# Design review: a minibinder for UPF0102 protein A2776_01395

The target is the bacterial UPF0102 protein A2776_01395.

Target sequence: MRIVNPVAVLGENFACEYLKNKKYKIIERNFRKKYEEIDIIAVQGSTLVFIEVKARTSGSFGSPFEGISSSKLRHLVQLAQFYKLLHPNLPDNMRIDAIGVTWSNNNNPQIEHLENISGF

Starting binder sequence: QINKKAALRASFIEIYRRMLEMLRERREEGEEGVSEEEEEEFKEHVDFYFNLAKEHPKIREEAMKELQ

All structures and binding changes here are computed predictions, not measurements.

1. The first variant swaps binder alanine 10 to tyrosine and phenylalanine 48 to tryptophan. The modelled interaction gets much weaker than in the starting design, and the binder has no reliable placement. Ala10 only grazes target Asn13, while Phe48 rests on target Pro6, Val7 and Leu10. Either larger ring may crowd the interface.

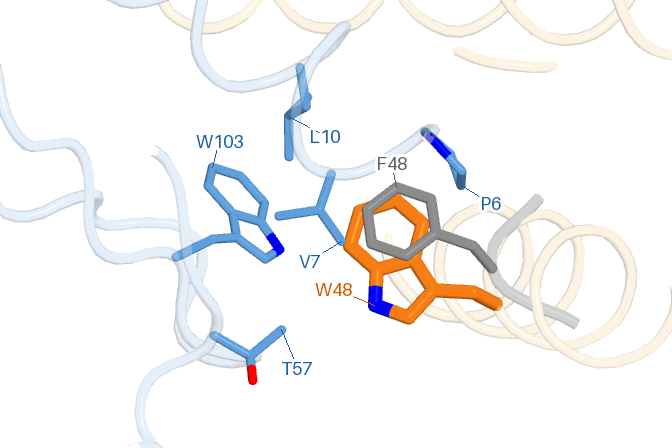
Phenylalanine 48 to tryptophan near target Pro6, Val7, Leu10 and Trp103, with the old side chain gray, the new one orange and the target residues blue. In every panel, a dashed line is a polar contact in that particular model; the discussion ignores those that don't recur across predictions.

2. Swapping binder alanine 7 to glycine and glutamate 41 to aspartate weakens the modelled interaction sharply, leaving the pose uncertain. Originally, Ala7 sits against target Asn13 and Phe14, and Glu41 against target Ile3. Both swaps shorten a contacting side chain, and glycine may also loosen the first helix.

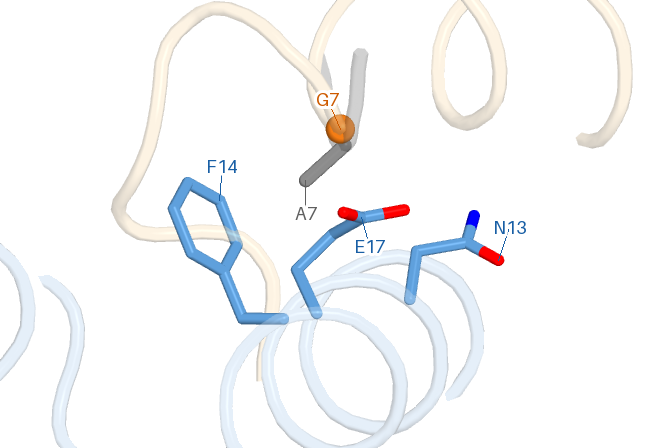
Alanine 7 to glycine, overlaid on the earlier pose beside target Asn13, Phe14 and Glu17.

3. Binder asparagine 3 goes to leucine, alanine 7 to glycine and glutamate 41 to methionine. The modelled interaction is far weaker, with no dependable pose. Glycine again removes the methyl group facing target Asn13 and Phe14, but losing polar Asn3 near target Glu17 could also matter.

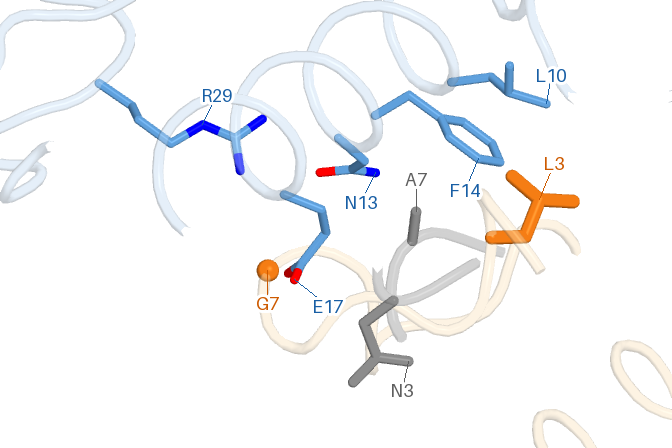
Alanine 7 to glycine and asparagine 3 to leucine, overlaid on the earlier pose near target Asn13, Phe14 and Glu17.

4. This variant changes binder glutamine 1 to aspartate, alanine 10 to phenylalanine and glutamate 25 to arginine. The modelled interaction weakens greatly, and the new contacts cannot be trusted. Gln1 makes a backbone hydrogen bond with target Asn21, and Glu25 only brushes target Arg2. A second loss with a ring at position 10 suggests limited room beside target Asn13.

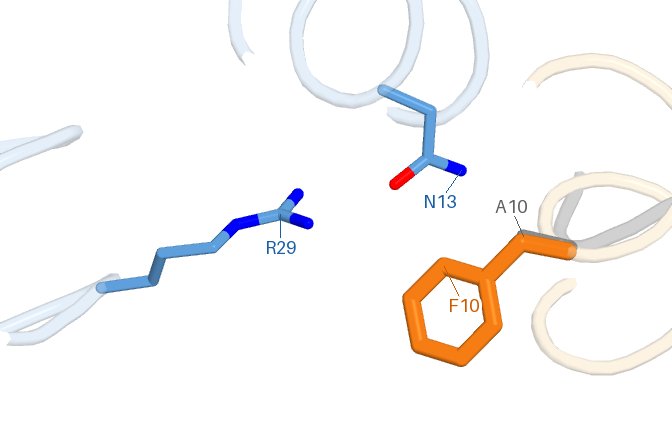
Alanine 10 to phenylalanine beside target Asn13 and Arg29.

5. With binder isoleucine 2 changed to valine, histidine 45 to tyrosine and lysine 54 to arginine, the modelled interaction gets weaker. Val2 keeps target Tyr18 and gains Phe14, but loses Glu17 and Ile111. Tyr45 stays against target Asn5 and Pro6, but lacks histidine's packing and hydrogen bond with target Val4. Either loss could explain the result, whereas position 54 has no lasting contact before or after.

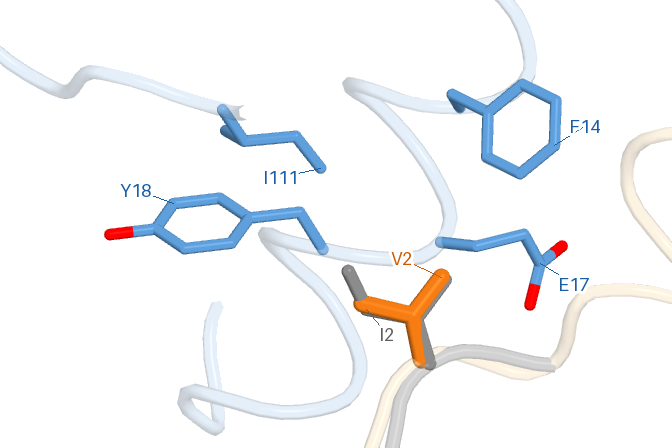
Isoleucine 2 to valine among target Phe14, Glu17, Tyr18 and Ile111.

6. Swapping binder asparagine 3 to leucine and glutamate 41 to methionine makes the modelled interaction much weaker, with no settled placement. The other swaps of variant 3 thus do harm even without its glycine. Both replace polar side chains with hydrophobic ones, near target Glu17 and Ile3 respectively, and this pairing cannot separate them.

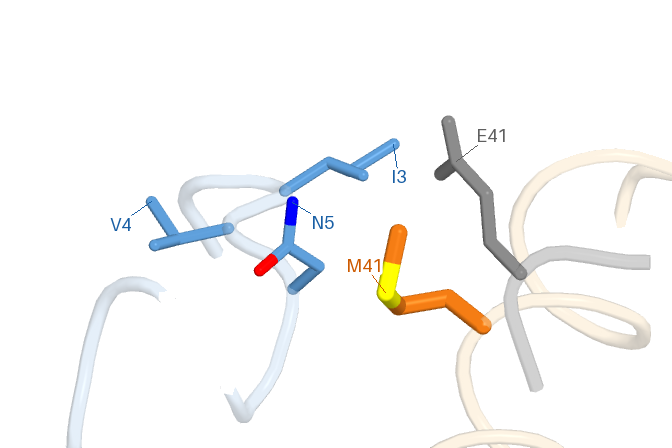
Glutamate 41 to methionine beside target Ile3, Val4 and Asn5.

7. Binder alanine 7 and serine 11 both go to glutamine, and glutamate 14 to tyrosine. A far weaker modelled interaction follows, without a credible pose. All three original residues meet target Asn13, with Ser11 and Glu14 hydrogen bonding to it. Bulkier replacements probably disrupt this close polar fit.

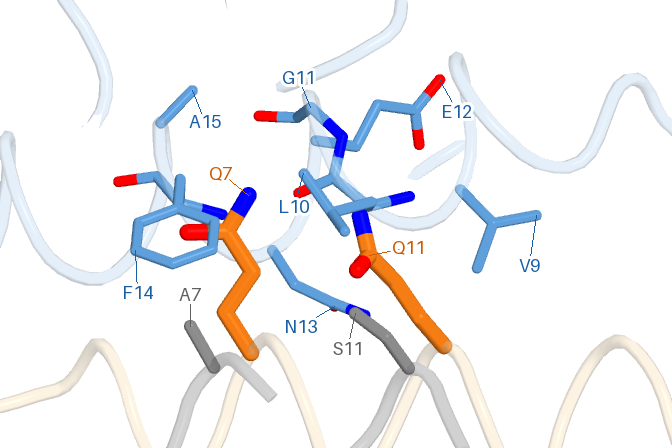
Alanine 7 and serine 11 to glutamine, overlaid on the earlier pose along target Leu10, Asn13 and Phe14.

8. Changing binder glutamate 14 to proline and glutamate 44 to lysine greatly weakens the modelled interaction and leaves the placement unresolved. Proline cannot reproduce glutamate's hydrogen bond to target Asn13 and tends to break helices. It is the likelier cause, since Glu44 only skims target Pro6.

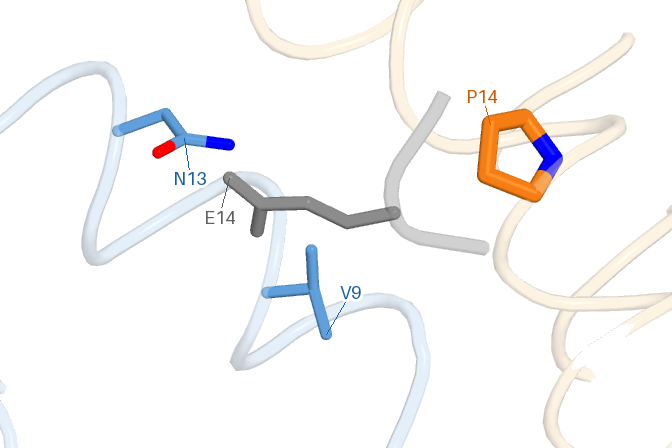
Glutamate 14 to proline, overlaid on the earlier pose by target Val9 and Asn13.

9. Here binder isoleucine 2 goes to arginine and phenylalanine 48 to isoleucine. The modelled interaction becomes much weaker, and no reliable pose emerges. Arginine brings charge to a position that lies against target Tyr18 and Ile111 as well as Glu17. Isoleucine may cover target Pro6, Val7 and Leu10 less fully than the ring does.

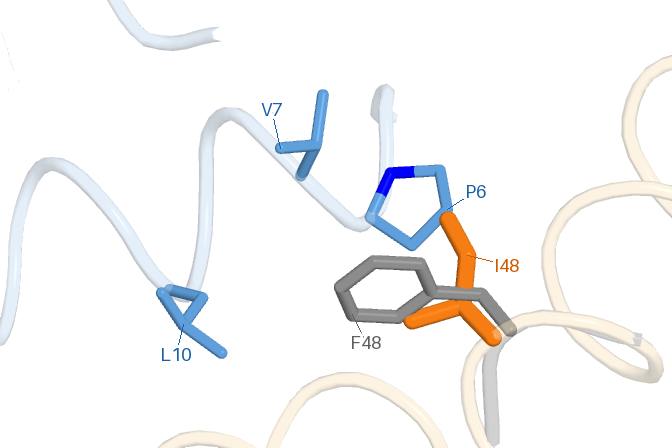
Phenylalanine 48 to isoleucine, overlaid on the earlier pose against target Pro6, Val7 and Leu10.

10. Swapping binder lysine 4 to arginine and phenylalanine 48 to tryptophan leaves the modelled interaction far weaker and the pose in doubt. Lys4 lies on target Phe14 and hydrogen bonds to target Asn108, a fit arginine may not match. Tryptophan, shared with variant 1, is plausibly too bulky. The starting design remains the best design so far.

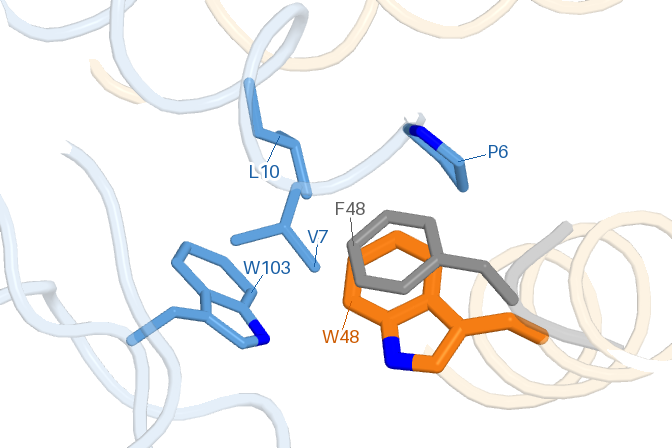
Phenylalanine 48 to tryptophan among target Pro6, Val7, Leu10 and Trp103.

11. Binder glutamine 1 goes to serine and glutamate 41 to methionine. The modelled interaction gets stronger, and both swaps carry forward. Ser1 keeps the backbone hydrogen bond with target Asn21. Where glutamate meets only target Ile3, Met41 also reaches Val4 and Asn5, suggesting that a flexible hydrophobic chain suits this largely nonpolar stretch. Elsewhere, binder Glu21 and Met22 gain target Met1, and binder Phe48 gains target Trp103. Neither swap is isolated, but the contrast with variant 6 casts suspicion on leucine at position 3.

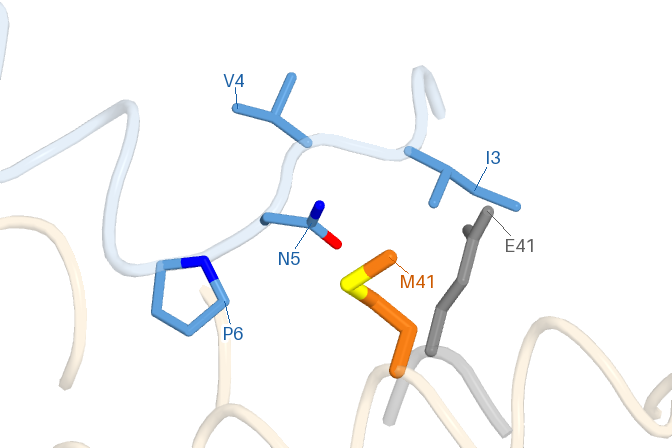
Glutamate 41 to methionine alongside target Ile3, Val4, Asn5 and Pro6.

12. This variant swaps binder asparagine 3 to leucine, glutamate 32 to glycine and glutamate 55 to arginine. Against the best design so far, the modelled interaction is much weaker, with no trustworthy placement. Asn3 and Glu55 only brush target Glu17 and Asn105 respectively, and Glu32 has no stable contact, so contacts explain little. Asparagine often caps the start of a helix, a role Leu3 might remove.

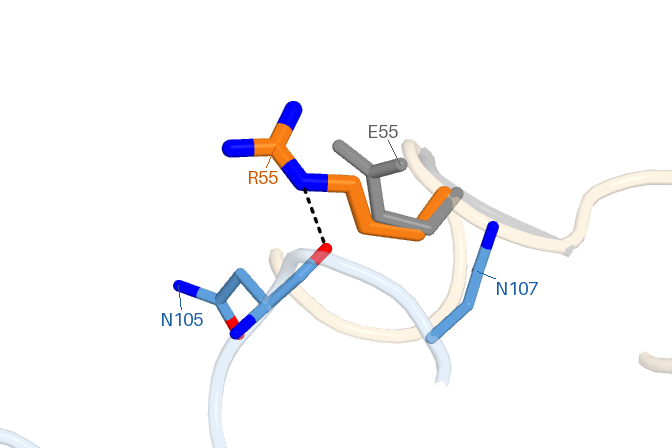
Glutamate 55 to arginine near target Asn105 and Asn107.

13. Changing binder lysine 5 to glutamate, glutamate 44 to alanine and lysine 54 to glutamate strengthens the modelled interaction, and all three swaps are kept. Glu44 only grazes target Asn5 and Pro6, whereas Ala44 settles against Pro6, plausibly because a small nonpolar group suits that ring. Positions 5 and 54 have no steady target contact either way, though their charge reversals may contribute indirectly.

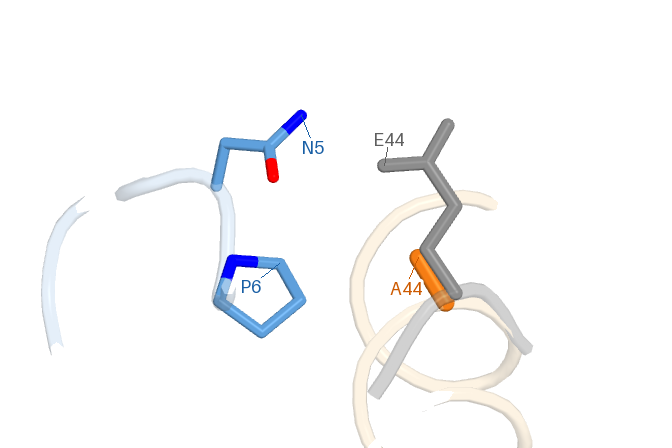
Glutamate 44 to alanine beside target Asn5 and Pro6.

14. With binder isoleucine 15 swapped to methionine and phenylalanine 48 to valine, the modelled interaction is far weaker than in the best design so far. Met15 only skims target Pro6 and Val9, which isoleucine packs against. Val48 keeps target Pro6 but loses Val7, Leu10 and Trp103. Binder Leu8 also loses target Trp103, and binder Arg18 loses target Val9. The thinner hydrophobic packing apparently outweighs a new contact between binder Ala7 and target Glu17.

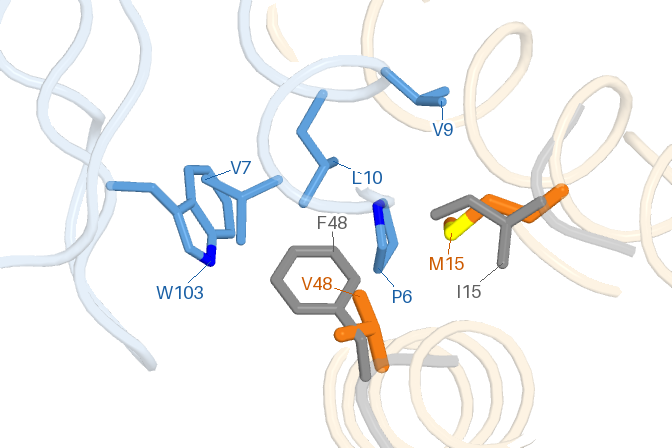
Phenylalanine 48 to valine and isoleucine 15 to methionine near target Pro6, Val7, Val9, Leu10 and Trp103.

15. Binder glutamate 21 goes to tyrosine, phenylalanine 48 to valine and leucine 52 to phenylalanine. The modelled interaction weakens sharply. Tyr21 retains target Met1, but Val48 again holds only target Pro6. Unlike leucine, Phe52 misses target Trp103 and scarcely reaches Leu10, so a ring here does not seem to replace the one at 48. Binder Glu14 also loses its hydrogen bond to target Asn13, and binder Met22 shifts from target Met1 to Ile3.

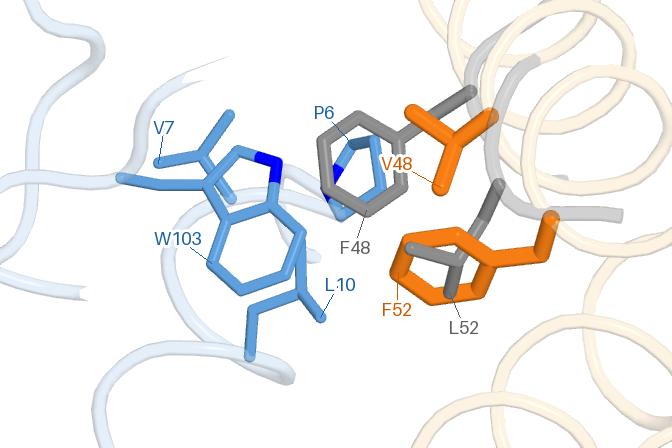
Phenylalanine 48 to valine and leucine 52 to phenylalanine near target Pro6, Val7, Leu10 and Trp103.

16. Swapping binder serine 11 to glutamate, glutamate 14 to leucine and arginine 18 to histidine gives a much weaker modelled interaction and no clear pose. Both side chains that hydrogen bond to target Asn13 are replaced. Histidine might ease repulsion from target Arg2, but may lack arginine's reach to target Val4 and Val9.

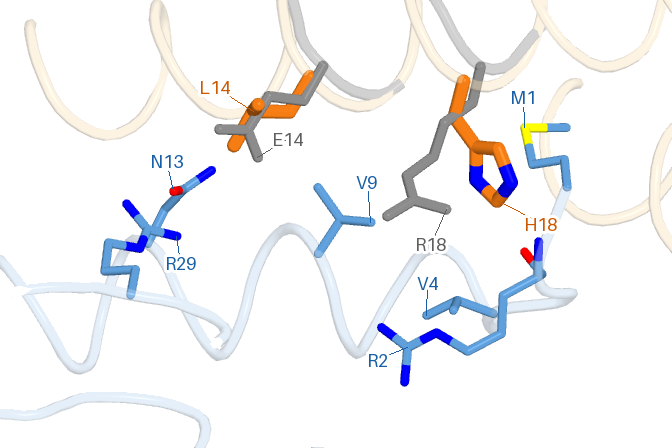
Arginine 18 to histidine and glutamate 14 to leucine, overlaid on the earlier pose near target Arg2, Val4, Val9 and Asn13.

17. Binder leucine 8 goes to glutamine, glutamate 14 to aspartate and leucine 52 to glutamate. The modelled interaction gets far weaker, and the placement is uncertain. Leu8 covers target Phe14 and Trp103, and Leu52 covers target Leu10 and Trp103, so polar replacements probably suit this patch poorly. Aspartate may also fall short of target Asn13.

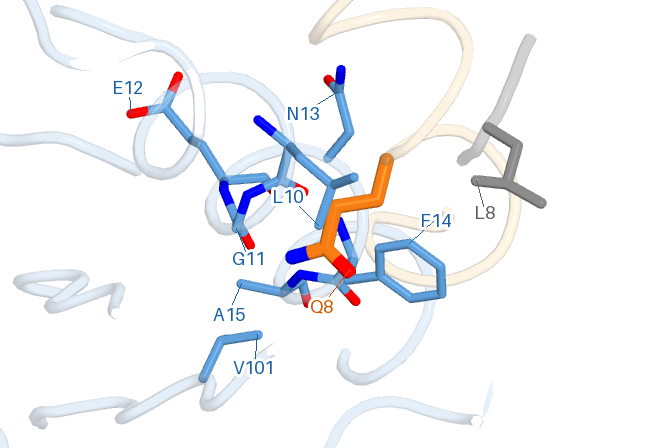
Leucine 8 to glutamine, overlaid on the earlier pose near target Leu10, Asn13 and Phe14.

The best design overall is variant 13, with a confidently predicted interface and a much stronger modelled interaction than the start. It carries glutamine 1 to serine, lysine 5 to glutamate, glutamate 41 to methionine, glutamate 44 to alanine and lysine 54 to glutamate.

Final binder sequence: SINKEAALRASFIEIYRRMLEMLRERREEGEEGVSEEEEEMFKAHVDFYFNLAEEHPKIREEAMKELQ

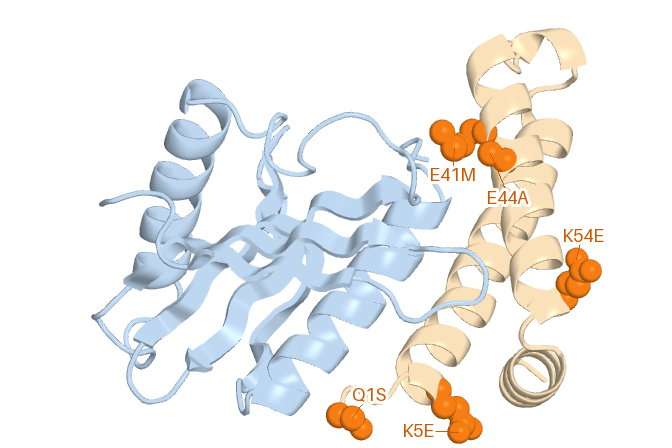
The final complex, with the target pale blue, the binder pale orange and side chains that differ from the start as orange spheres.

Because every variant combines swaps, preferences at single positions are inferences. The predictions favor hydrophobic cover for target Pro6, Val7, Val9, Leu10, Phe14 and Trp103, supplied by binder Leu8, Ile15, Leu52 and especially Phe48. Around target Asn13, they favor small binder residues at 7 and 10, with hydrogen bonds from Ser11 and Glu14. Along target Ile3 to Pro6, they favor a flexible hydrophobic chain at binder position 41 and a small one at 44, with His45 retained. At the other end, binder Ile2 and Lys4 cover target Tyr18 and Phe14 respectively.

In the binder, the predictions argue against leucine at 3, glycine at 7, rings at 10, polar residues at 8 and 52, replacing Ser11 or Glu14, and making Phe48 either larger or smaller.